Interviewer: We start with two sequences. The first is the target, a DUF465 domain-containing protein from a Gammaproteobacteria bacterium, which may be one domain of a longer chain.
Target: MLEQTETEQQLERLRVEHRDLDEIVDILIKSGHQDEMRIQRLKKKKLRLRDQIARLESSQSLQADA
The second is the starting binder, a nanobody of 117 residues, numbered sequentially along the chain rather than by an antibody scheme.
Starting binder: QVQLQESGGGLVEAGGSLRLSCLGSGLTIIIELMGWFRQAPGKEREFVASISREGGRTNYADSVKGRFTISRDNAKNTVYLQMSSLKPEDTAVYYCAGLLMTDRVVWGQGTQVTVSS

The predicted pose of the binder on its target:
Amino acid sequence: MLEQTETEQQLERLRVEHRDLDEIVDILIKSGHQDEMRIQRLKKKKLRLRDQIARLESSQSLQADA
Amino acid sequence: QVQLQESGGGLVEAGGSLRLSCLGSGLTIIIELMGWFRQAPGKEREFVASISREGGRTNYADSVKGRFTISRDNAKNTVYLQMSSLKPEDTAVYYCAGLLMTDRVVWGQGTQVTVSS
């Protein structure tokens, strides 16, 4: 019960961070191709966030089905 | 430790002008890119304009190009969005955002811009 609430809060934080990062990466791509190393680093962070979100969503789905 | 505060929003007639300000406070030296976004009711937040820390590289959404100008005053830690030839479709909450060297994004709380016909 308490753990499920913490998981929901973490999911919301991760989703907000992923959405914000996705928007900013788009700006960097449009505004400056010279910053390729930063763009690649931000894309990697975006993928890590996506994977974290997917793992936590999968954990919630299994609990909801049970 | 970085905070952004927008100001300058309000109600304006179509064809009018407004200047939005985004004041940075805290450890602002770690902000590498500043930008403006906007969100109209029922729509996703969209990119408006961005400016590099040095101020020499700017970018604009096609929908505002030629009407809006982004600029910065490093001495005041402030980024501006000069909006001209405003249209009702520019009505939105405008958000200032900064990309930090730590790969975190900081958002301001937003300022309402309403353009009446």
Where does the nanobody sit?

Designer: On the target's helices. The surface there mixes greasy residues (Ile24, Ile27, Leu28, Leu42) with basic ones (Arg38, Arg41, Lys45) and the acidic Asp20. In the binder, Glu32 in CDR1 forms a salt bridge with target Arg38. In CDR3, Leu99 packs against Ile24, Leu28, Arg38 and Leu42, Asp103 pairs with Arg38 and Arg41, and Val105 lies against Asp20 and Ile24. Framework residues Phe37, Phe47 and Trp107 add greasy contact. All of this is modelled: whatever I say about binding, for better or worse, comes from a structure prediction model, not from a laboratory test.

Interviewer: Take Gly55 to Ser. Does it make this a weaker binder of the target?

Designer: Not weaker, just equivalent, by the prediction. Gly55 is in CDR2 and has no steady contact with the target. The model gives no trustworthy pose for Ser55, but a small change away from the interface would plausibly matter little. The starting design remains the best design so far.

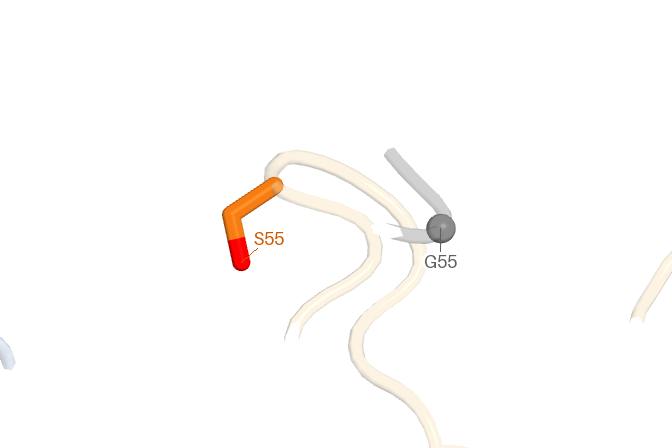
Close-up of Gly55 to Ser, with the old residue in gray and the new one in orange; target residues, blue in these close-ups, are all too far away to be drawn. Dashes in these pictures mark polar contacts in a single prediction; some don't hold up in repeat predictions, and the text doesn't count them.

Interviewer: Suppose the best design so far acquires Arg104 to His and Val105 to Arg together. Which direction would binding move?

Designer: Downward, most likely, in the model's view. Both residues are in CDR3. Arg104 only grazes target Glu17 and Lys45, while Val105 packs against Asp20 and Ile24. The new pose is too uncertain to read. One possible reason is that Arg105 puts a long, charged side chain where a small greasy one met Ile24, but the two replacements aren't separated. The design isn't carried forward.

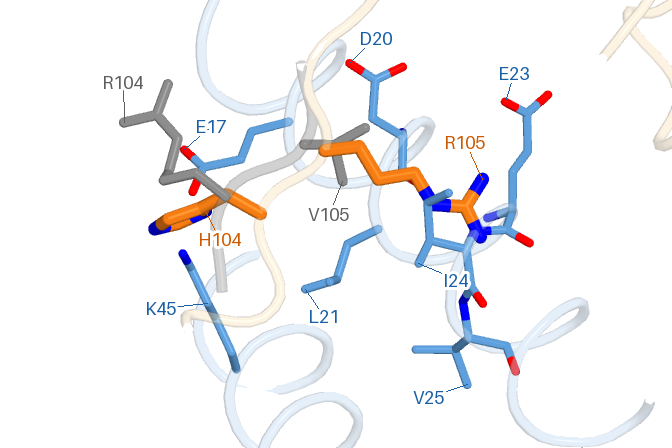
Close-up of Arg104 to His and Val105 to Arg, near target residues Glu17, Asp20, Ile24 and Lys45.

Interviewer: Would you expect Glu32 to Asp with Val105 to Ala to loosen the hold on the target?

Designer: No, the prediction is that the pair tightens it. Asp32 keeps the salt bridge with target Arg38, and Ala105 packs against Asp20 and Leu21 instead of Asp20 and Ile24. Elsewhere, binder Glu44 gains a salt bridge with Lys30, Arg45 packs against Ile27, and the Trp107 side chain hydrogen-bonds to the backbone of Asp20. Perhaps the smaller side chains allow a closer fit, though which one matters is unresolved. This becomes the best design so far.

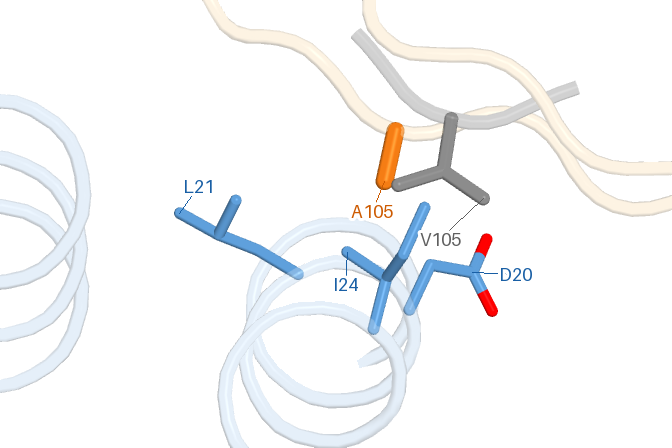
Close-up of Val105 to Ala, with target residues Asp20, Leu21 and Ile24.

Interviewer: Next, Asp32 back to Glu, plus Asp103 to Leu. Is that variant going to bind the target worse?

Designer: Yes, far worse, as predicted. Asp32 holds Arg38 through a salt bridge. Asp103, in CDR3, pairs with Arg41, packs against Arg41 and Leu42, and its backbone hydrogen-bonds to Lys45. No reliable pose emerges for the variant. Leu103 has no charge to offer Arg41, which may be part of the loss, but the Glu32 change came with it. The best design so far stays as it was.

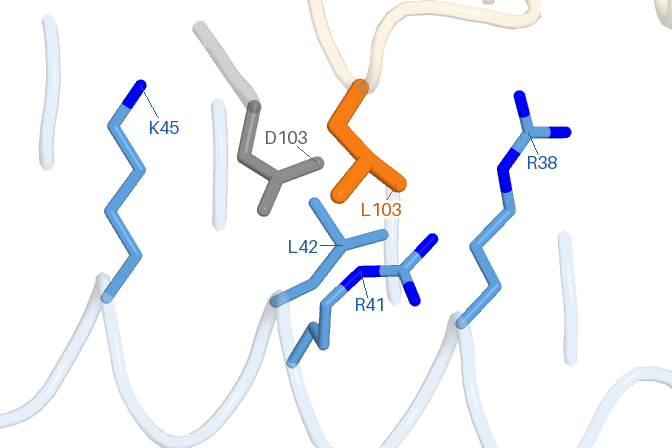
Close-up of Asp103 to Leu, with target residues Arg38, Arg41, Leu42 and Lys45.

Interviewer: I am working through a panel of designs. Does Leu33 to Ile make the binder stick better?

Designer: No, it is expected to make binding worse. Leu33 is in CDR1 and packs against target Arg38. Isoleucine is just as greasy and about the same size, so the inference is that the shape of the side chain matters here. The variant's pose is too unsure to test that. It is dropped.

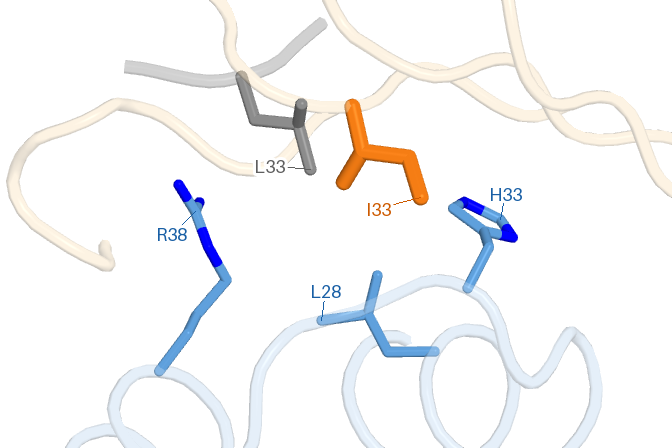
Close-up of Leu33 to Ile, with target residues Leu28, His33 and Arg38.

Interviewer: At the same position, does Leu33 to Gln make this a weaker binder?

Designer: Yes, a weaker binder, according to the model. The contact at stake is again the packing on Arg38. Glutamine is polar where leucine is greasy, which probably suits this spot less well, though its new contacts can't be read with confidence. Leu33 stays.

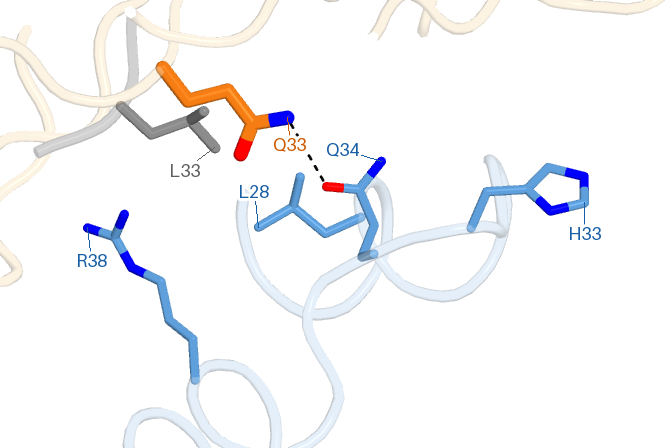
Close-up of Leu33 to Gln, with target residues Leu28, His33, Gln34 and Arg38.

Interviewer: If the best design so far takes on Ala97 to Ile and Arg104 to Gly, which way does binding go?

Designer: Downward, most likely, on the computed ranking. Both are CDR3 positions. Ala97 just brushes target Ile24, whereas Arg104 now packs against Glu17, a residue of opposite charge. Glycine has no side chain with which to keep that contact, a plausible cause, but the bulkier Ile97 could equally be to blame. Neither replacement is kept.

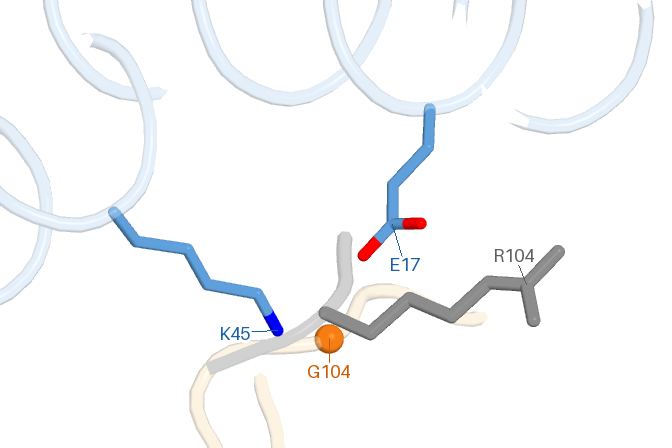
Close-up of Arg104 to Gly, with target residues Glu17 and Lys45.

Interviewer: Would Leu99 to Gln loosen the hold?

Designer: Yes, it loosens it, and by a large margin in the prediction. Leu99 sits in CDR3 and packs against target Ile24 and Leu42, both greasy. A polar glutamine is likely a poor partner for them. The model doesn't settle on a pose for it, and the best design so far keeps Leu99.

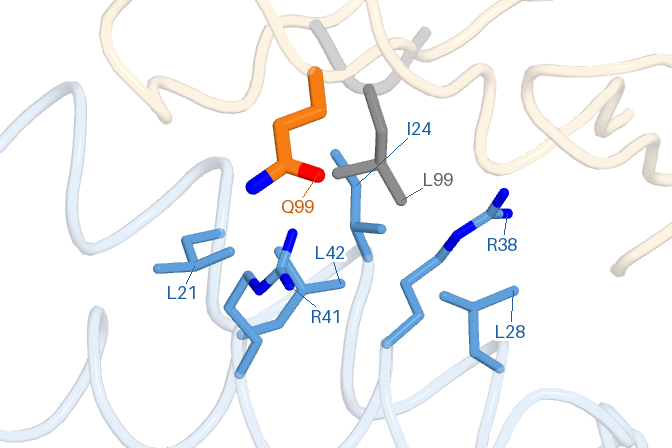
Close-up of Leu99 to Gln, with target residues Leu21, Ile24, Leu28, Arg38, Arg41 and Leu42.

Interviewer: Now Gly55 to Ser again, this time with Leu99 to Ile. Is that variant going to bind worse?

Designer: No, better, by the prediction. Ile99 keeps the packing on Ile24 and Leu42, as a greasy side chain should. Ser55 still has no steady contact. Asp32 adds a salt bridge with Arg41 and Asn59 packs on His33, while the Asp103 backbone loses its hydrogen bond to Lys45. Ser55 made no real difference alone in the starting design, so Ile99 is the likelier contributor, but that isn't proven in this background. Both replacements are carried forward.

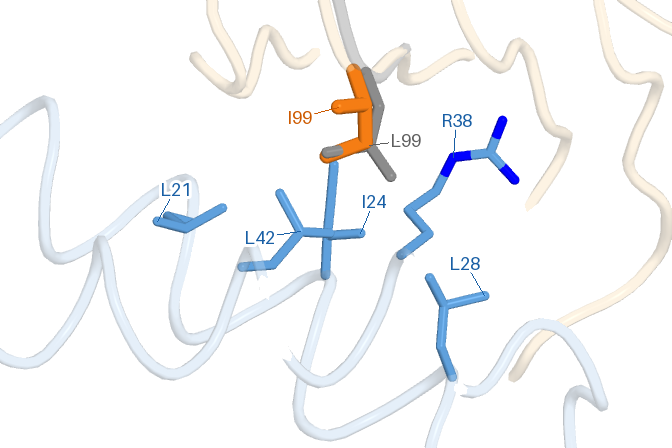
Close-up of Leu99 to Ile, with target residues Leu21, Ile24, Leu28, Arg38 and Leu42.

Interviewer: Does Asp103 to Gly make the binder stick better?

Designer: No, it is predicted to make binding worse. Asp103 pairs with Arg41 and packs against Arg41 and Leu42. Gly103 merely skims Leu21, Leu42 and Lys45. Asp32 also loses its salt bridge with Arg41, and the Thr102 backbone its hydrogen bond to Lys45. Losing the negative charge next to a basic residue probably accounts for some of this. Asp103 stays.

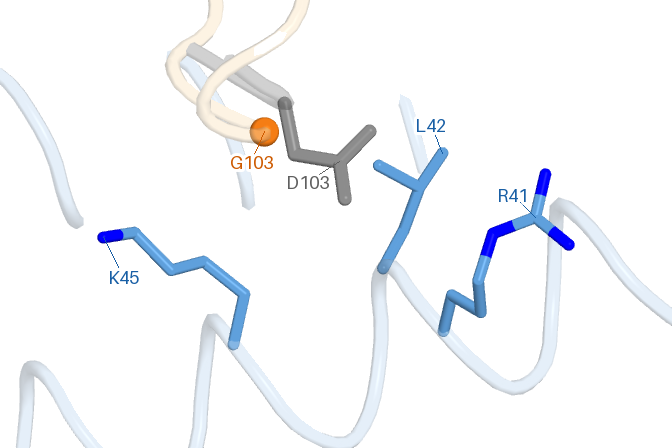
Close-up of Asp103 to Gly, with target residues Arg41, Leu42 and Lys45.

Interviewer: Does the pair Asp32 to Tyr and Leu33 to Asn make this a weaker binder?

Designer: Yes, a far weaker one in the model. Asp32 bridges Arg38 and Arg41, and Leu33 packs on Arg38. Tyrosine carries no negative charge for the arginines and asparagine is polar, so both swaps look unfavorable, but their shares can't be told apart and the pose is unclear. The best design so far is unchanged.

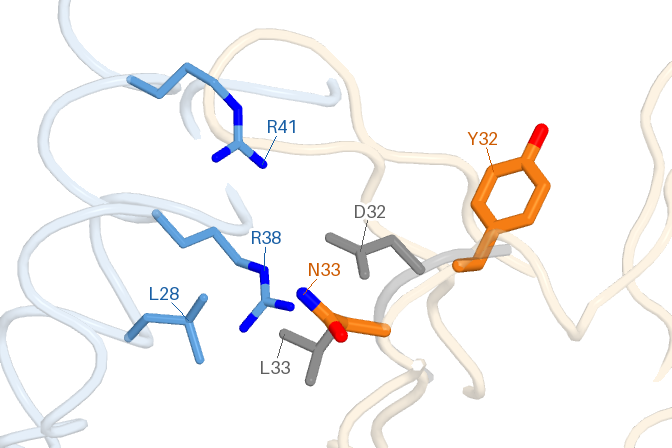
Close-up of Asp32 to Tyr and Leu33 to Asn, with target residues Leu28, Arg38 and Arg41.

Interviewer: Glutamate could pair with Arg38. If Leu33 becomes Glu, which direction would binding move?

Designer: Downward, most likely, and a long way by the prediction. Glu33 does form a salt bridge with Arg38 and still packs against it. Those contacts look like a gain, so they don't explain the drop. A new salt bridge is no guarantee of a better predicted binder. Leu33 is retained.

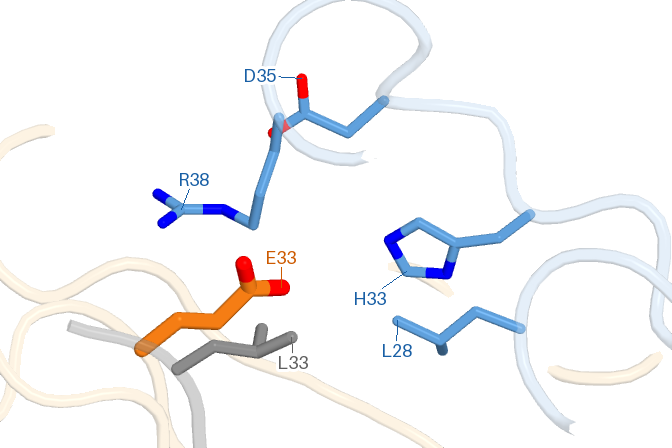
Close-up of Leu33 to Glu, with target residues Leu28, His33, Asp35 and Arg38.

Interviewer: Would Gly98 to Tyr with Thr102 to Glu loosen the hold?

Designer: No, the predicted hold is about the same. In CDR3, Gly98 hardly meets Ile24, and Tyr98 has no steady contact. Thr102 hydrogen-bonds to Lys45 through its backbone; Glu102 makes only slight contact there. Little seems to be gained or lost overall, and the pair isn't adopted.

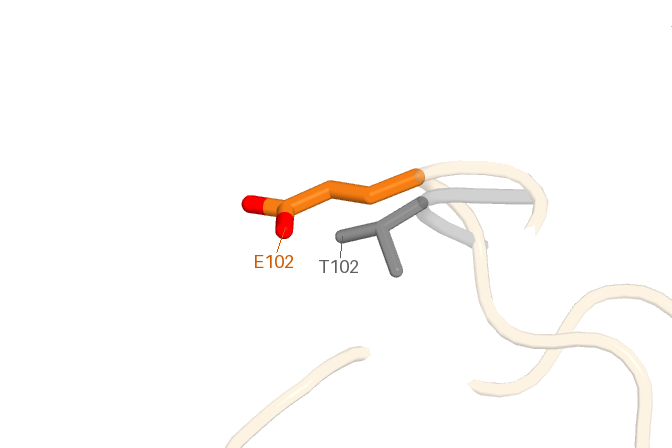
Close-up of Thr102 to Glu, with no target residue near enough to be drawn.

Interviewer: Is the Asn59 to Ser variant going to bind worse?

Designer: No, better, as modelled. Asn59, in CDR2, packs on target His33, and the smaller Ser59 has no steady contact at all. The contacts therefore don't explain the gain; they only suggest that the His33 contact was dispensable. Ser59 joins the best design so far.

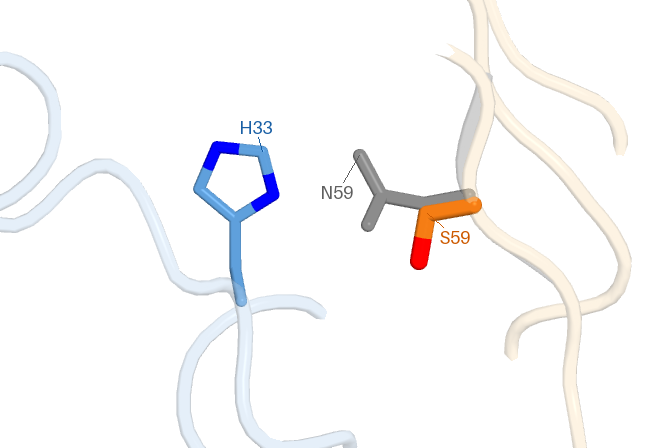
Close-up of Asn59 to Ser, with target residue His33.

Interviewer: And Arg53 to Trp: does it make the binder stick better?

Designer: Yes, it is predicted to improve binding. Yet neither Arg53 nor Trp53, in CDR2, steadily touches the target, and Phe47 even loses its packing on Leu28. Nothing in the contacts accounts for the gain, so it deserves caution. Trp53 is carried forward.

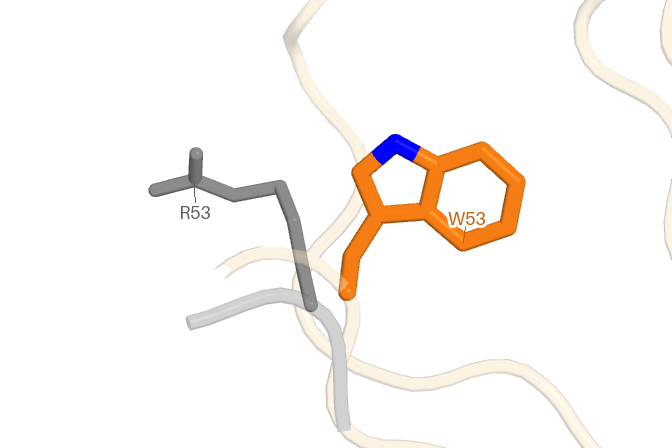
Close-up of Arg53 to Trp, with no target residue near enough to be drawn.

Interviewer: Does Asp32 to Gln, together with Ala105 to Val, make this a weaker binder?

Designer: Yes, far weaker, by the prediction. Gln32 swaps the salt bridges with Arg38 and Arg41 for hydrogen bonds. Val105 keeps Asp20 and Leu21 and adds Ile24. The Asp103 backbone regains its bond to Lys45, but Asp103 stops packing there and Arg104 leaves Glu17. Losing the charge at position 32 is a reasonable suspect, not an isolated one. Asp32 and Ala105 remain.

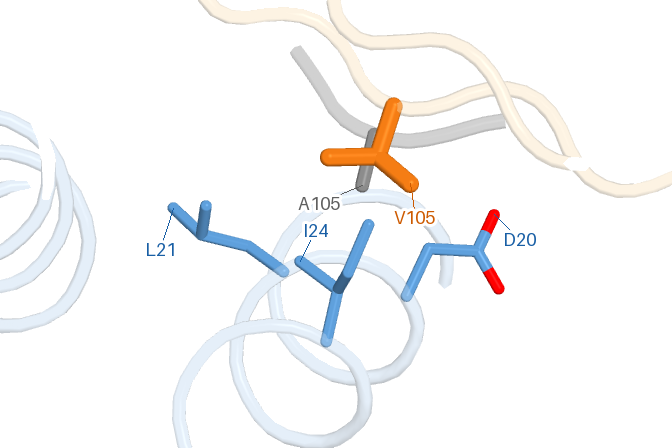
Close-up of Ala105 to Val, with target residues Asp20, Leu21 and Ile24.

Interviewer: If the best design so far acquires Asp103 to Leu alone, which way does binding go?

Designer: Downward, most likely, says the model. Leu103 still packs against Arg41, Leu42 and Lys45, just as Asp103 does. What disappears is the salt bridge with Arg41, which points to the charge as the valuable part. Asp103 stays.

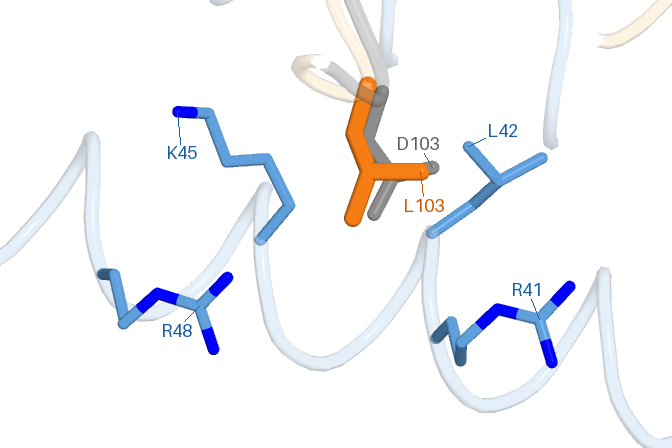
Close-up of Asp103 to Leu on its own, with target residues Arg41, Leu42, Lys45 and Arg48.

Interviewer: Which design ends up best overall?

Designer: The one with Asp32, Trp53, Ser55, Ser59, Ile99 and Ala105. It is predicted to bind far better than the starting design, with moderate confidence in its interface.
Final binder: QVQLQESGGGLVEAGGSLRLSCLGSGLTIIIDLMGWFRQAPGKEREFVASISWESGRTSYADSVKGRFTISRDNAKNTVYLQMSSLKPEDTAVYYCAGILMTDRAVWGQGTQVTVSS

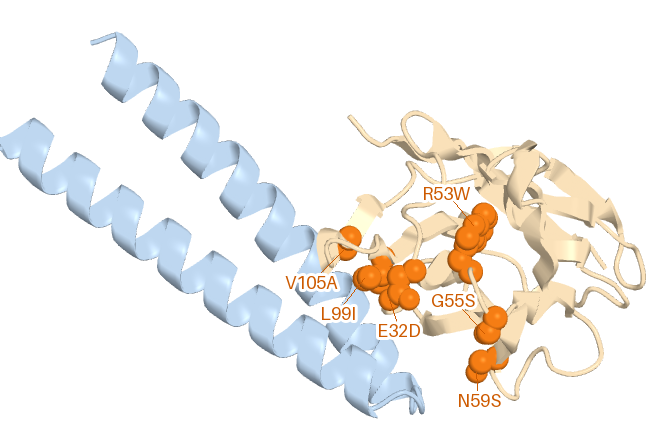
The whole final complex, with the target in pale blue, the binder in pale orange and the side chains that differ from the start as orange spheres.

Interviewer: So what does this target want from a binder?

Designer: The predictions favor negative charge facing the basic patch. Asp103 has the clearest case, since both Leu and Gly lower the predicted binding on their own. Asp32 bridges Arg38 and Arg41, and Glu, Tyr and Gln there all appear in much worse designs, though always beside a second replacement.

Position 33 favors leucine: Ile, Gln and Glu each do worse alone. Position 99 needs a greasy side chain against Ile24 and Leu42; Gln is strongly disfavored, and Ile is probably a good choice. At 105, small Ala appears in the better designs and Arg in a worse one, but never in isolation. Arg104 beside Glu17 seems worth keeping, with the same doubt. Framework residues Phe37 and Trp107 supply further greasy contact, though no replacement probes them.

In CDR2, Ser59 and Trp53 are favored for reasons the contacts don't show. The things to avoid are polar side chains at 99, loss of the charge at 103, and the assumption that any added salt bridge helps, as Glu33 shows.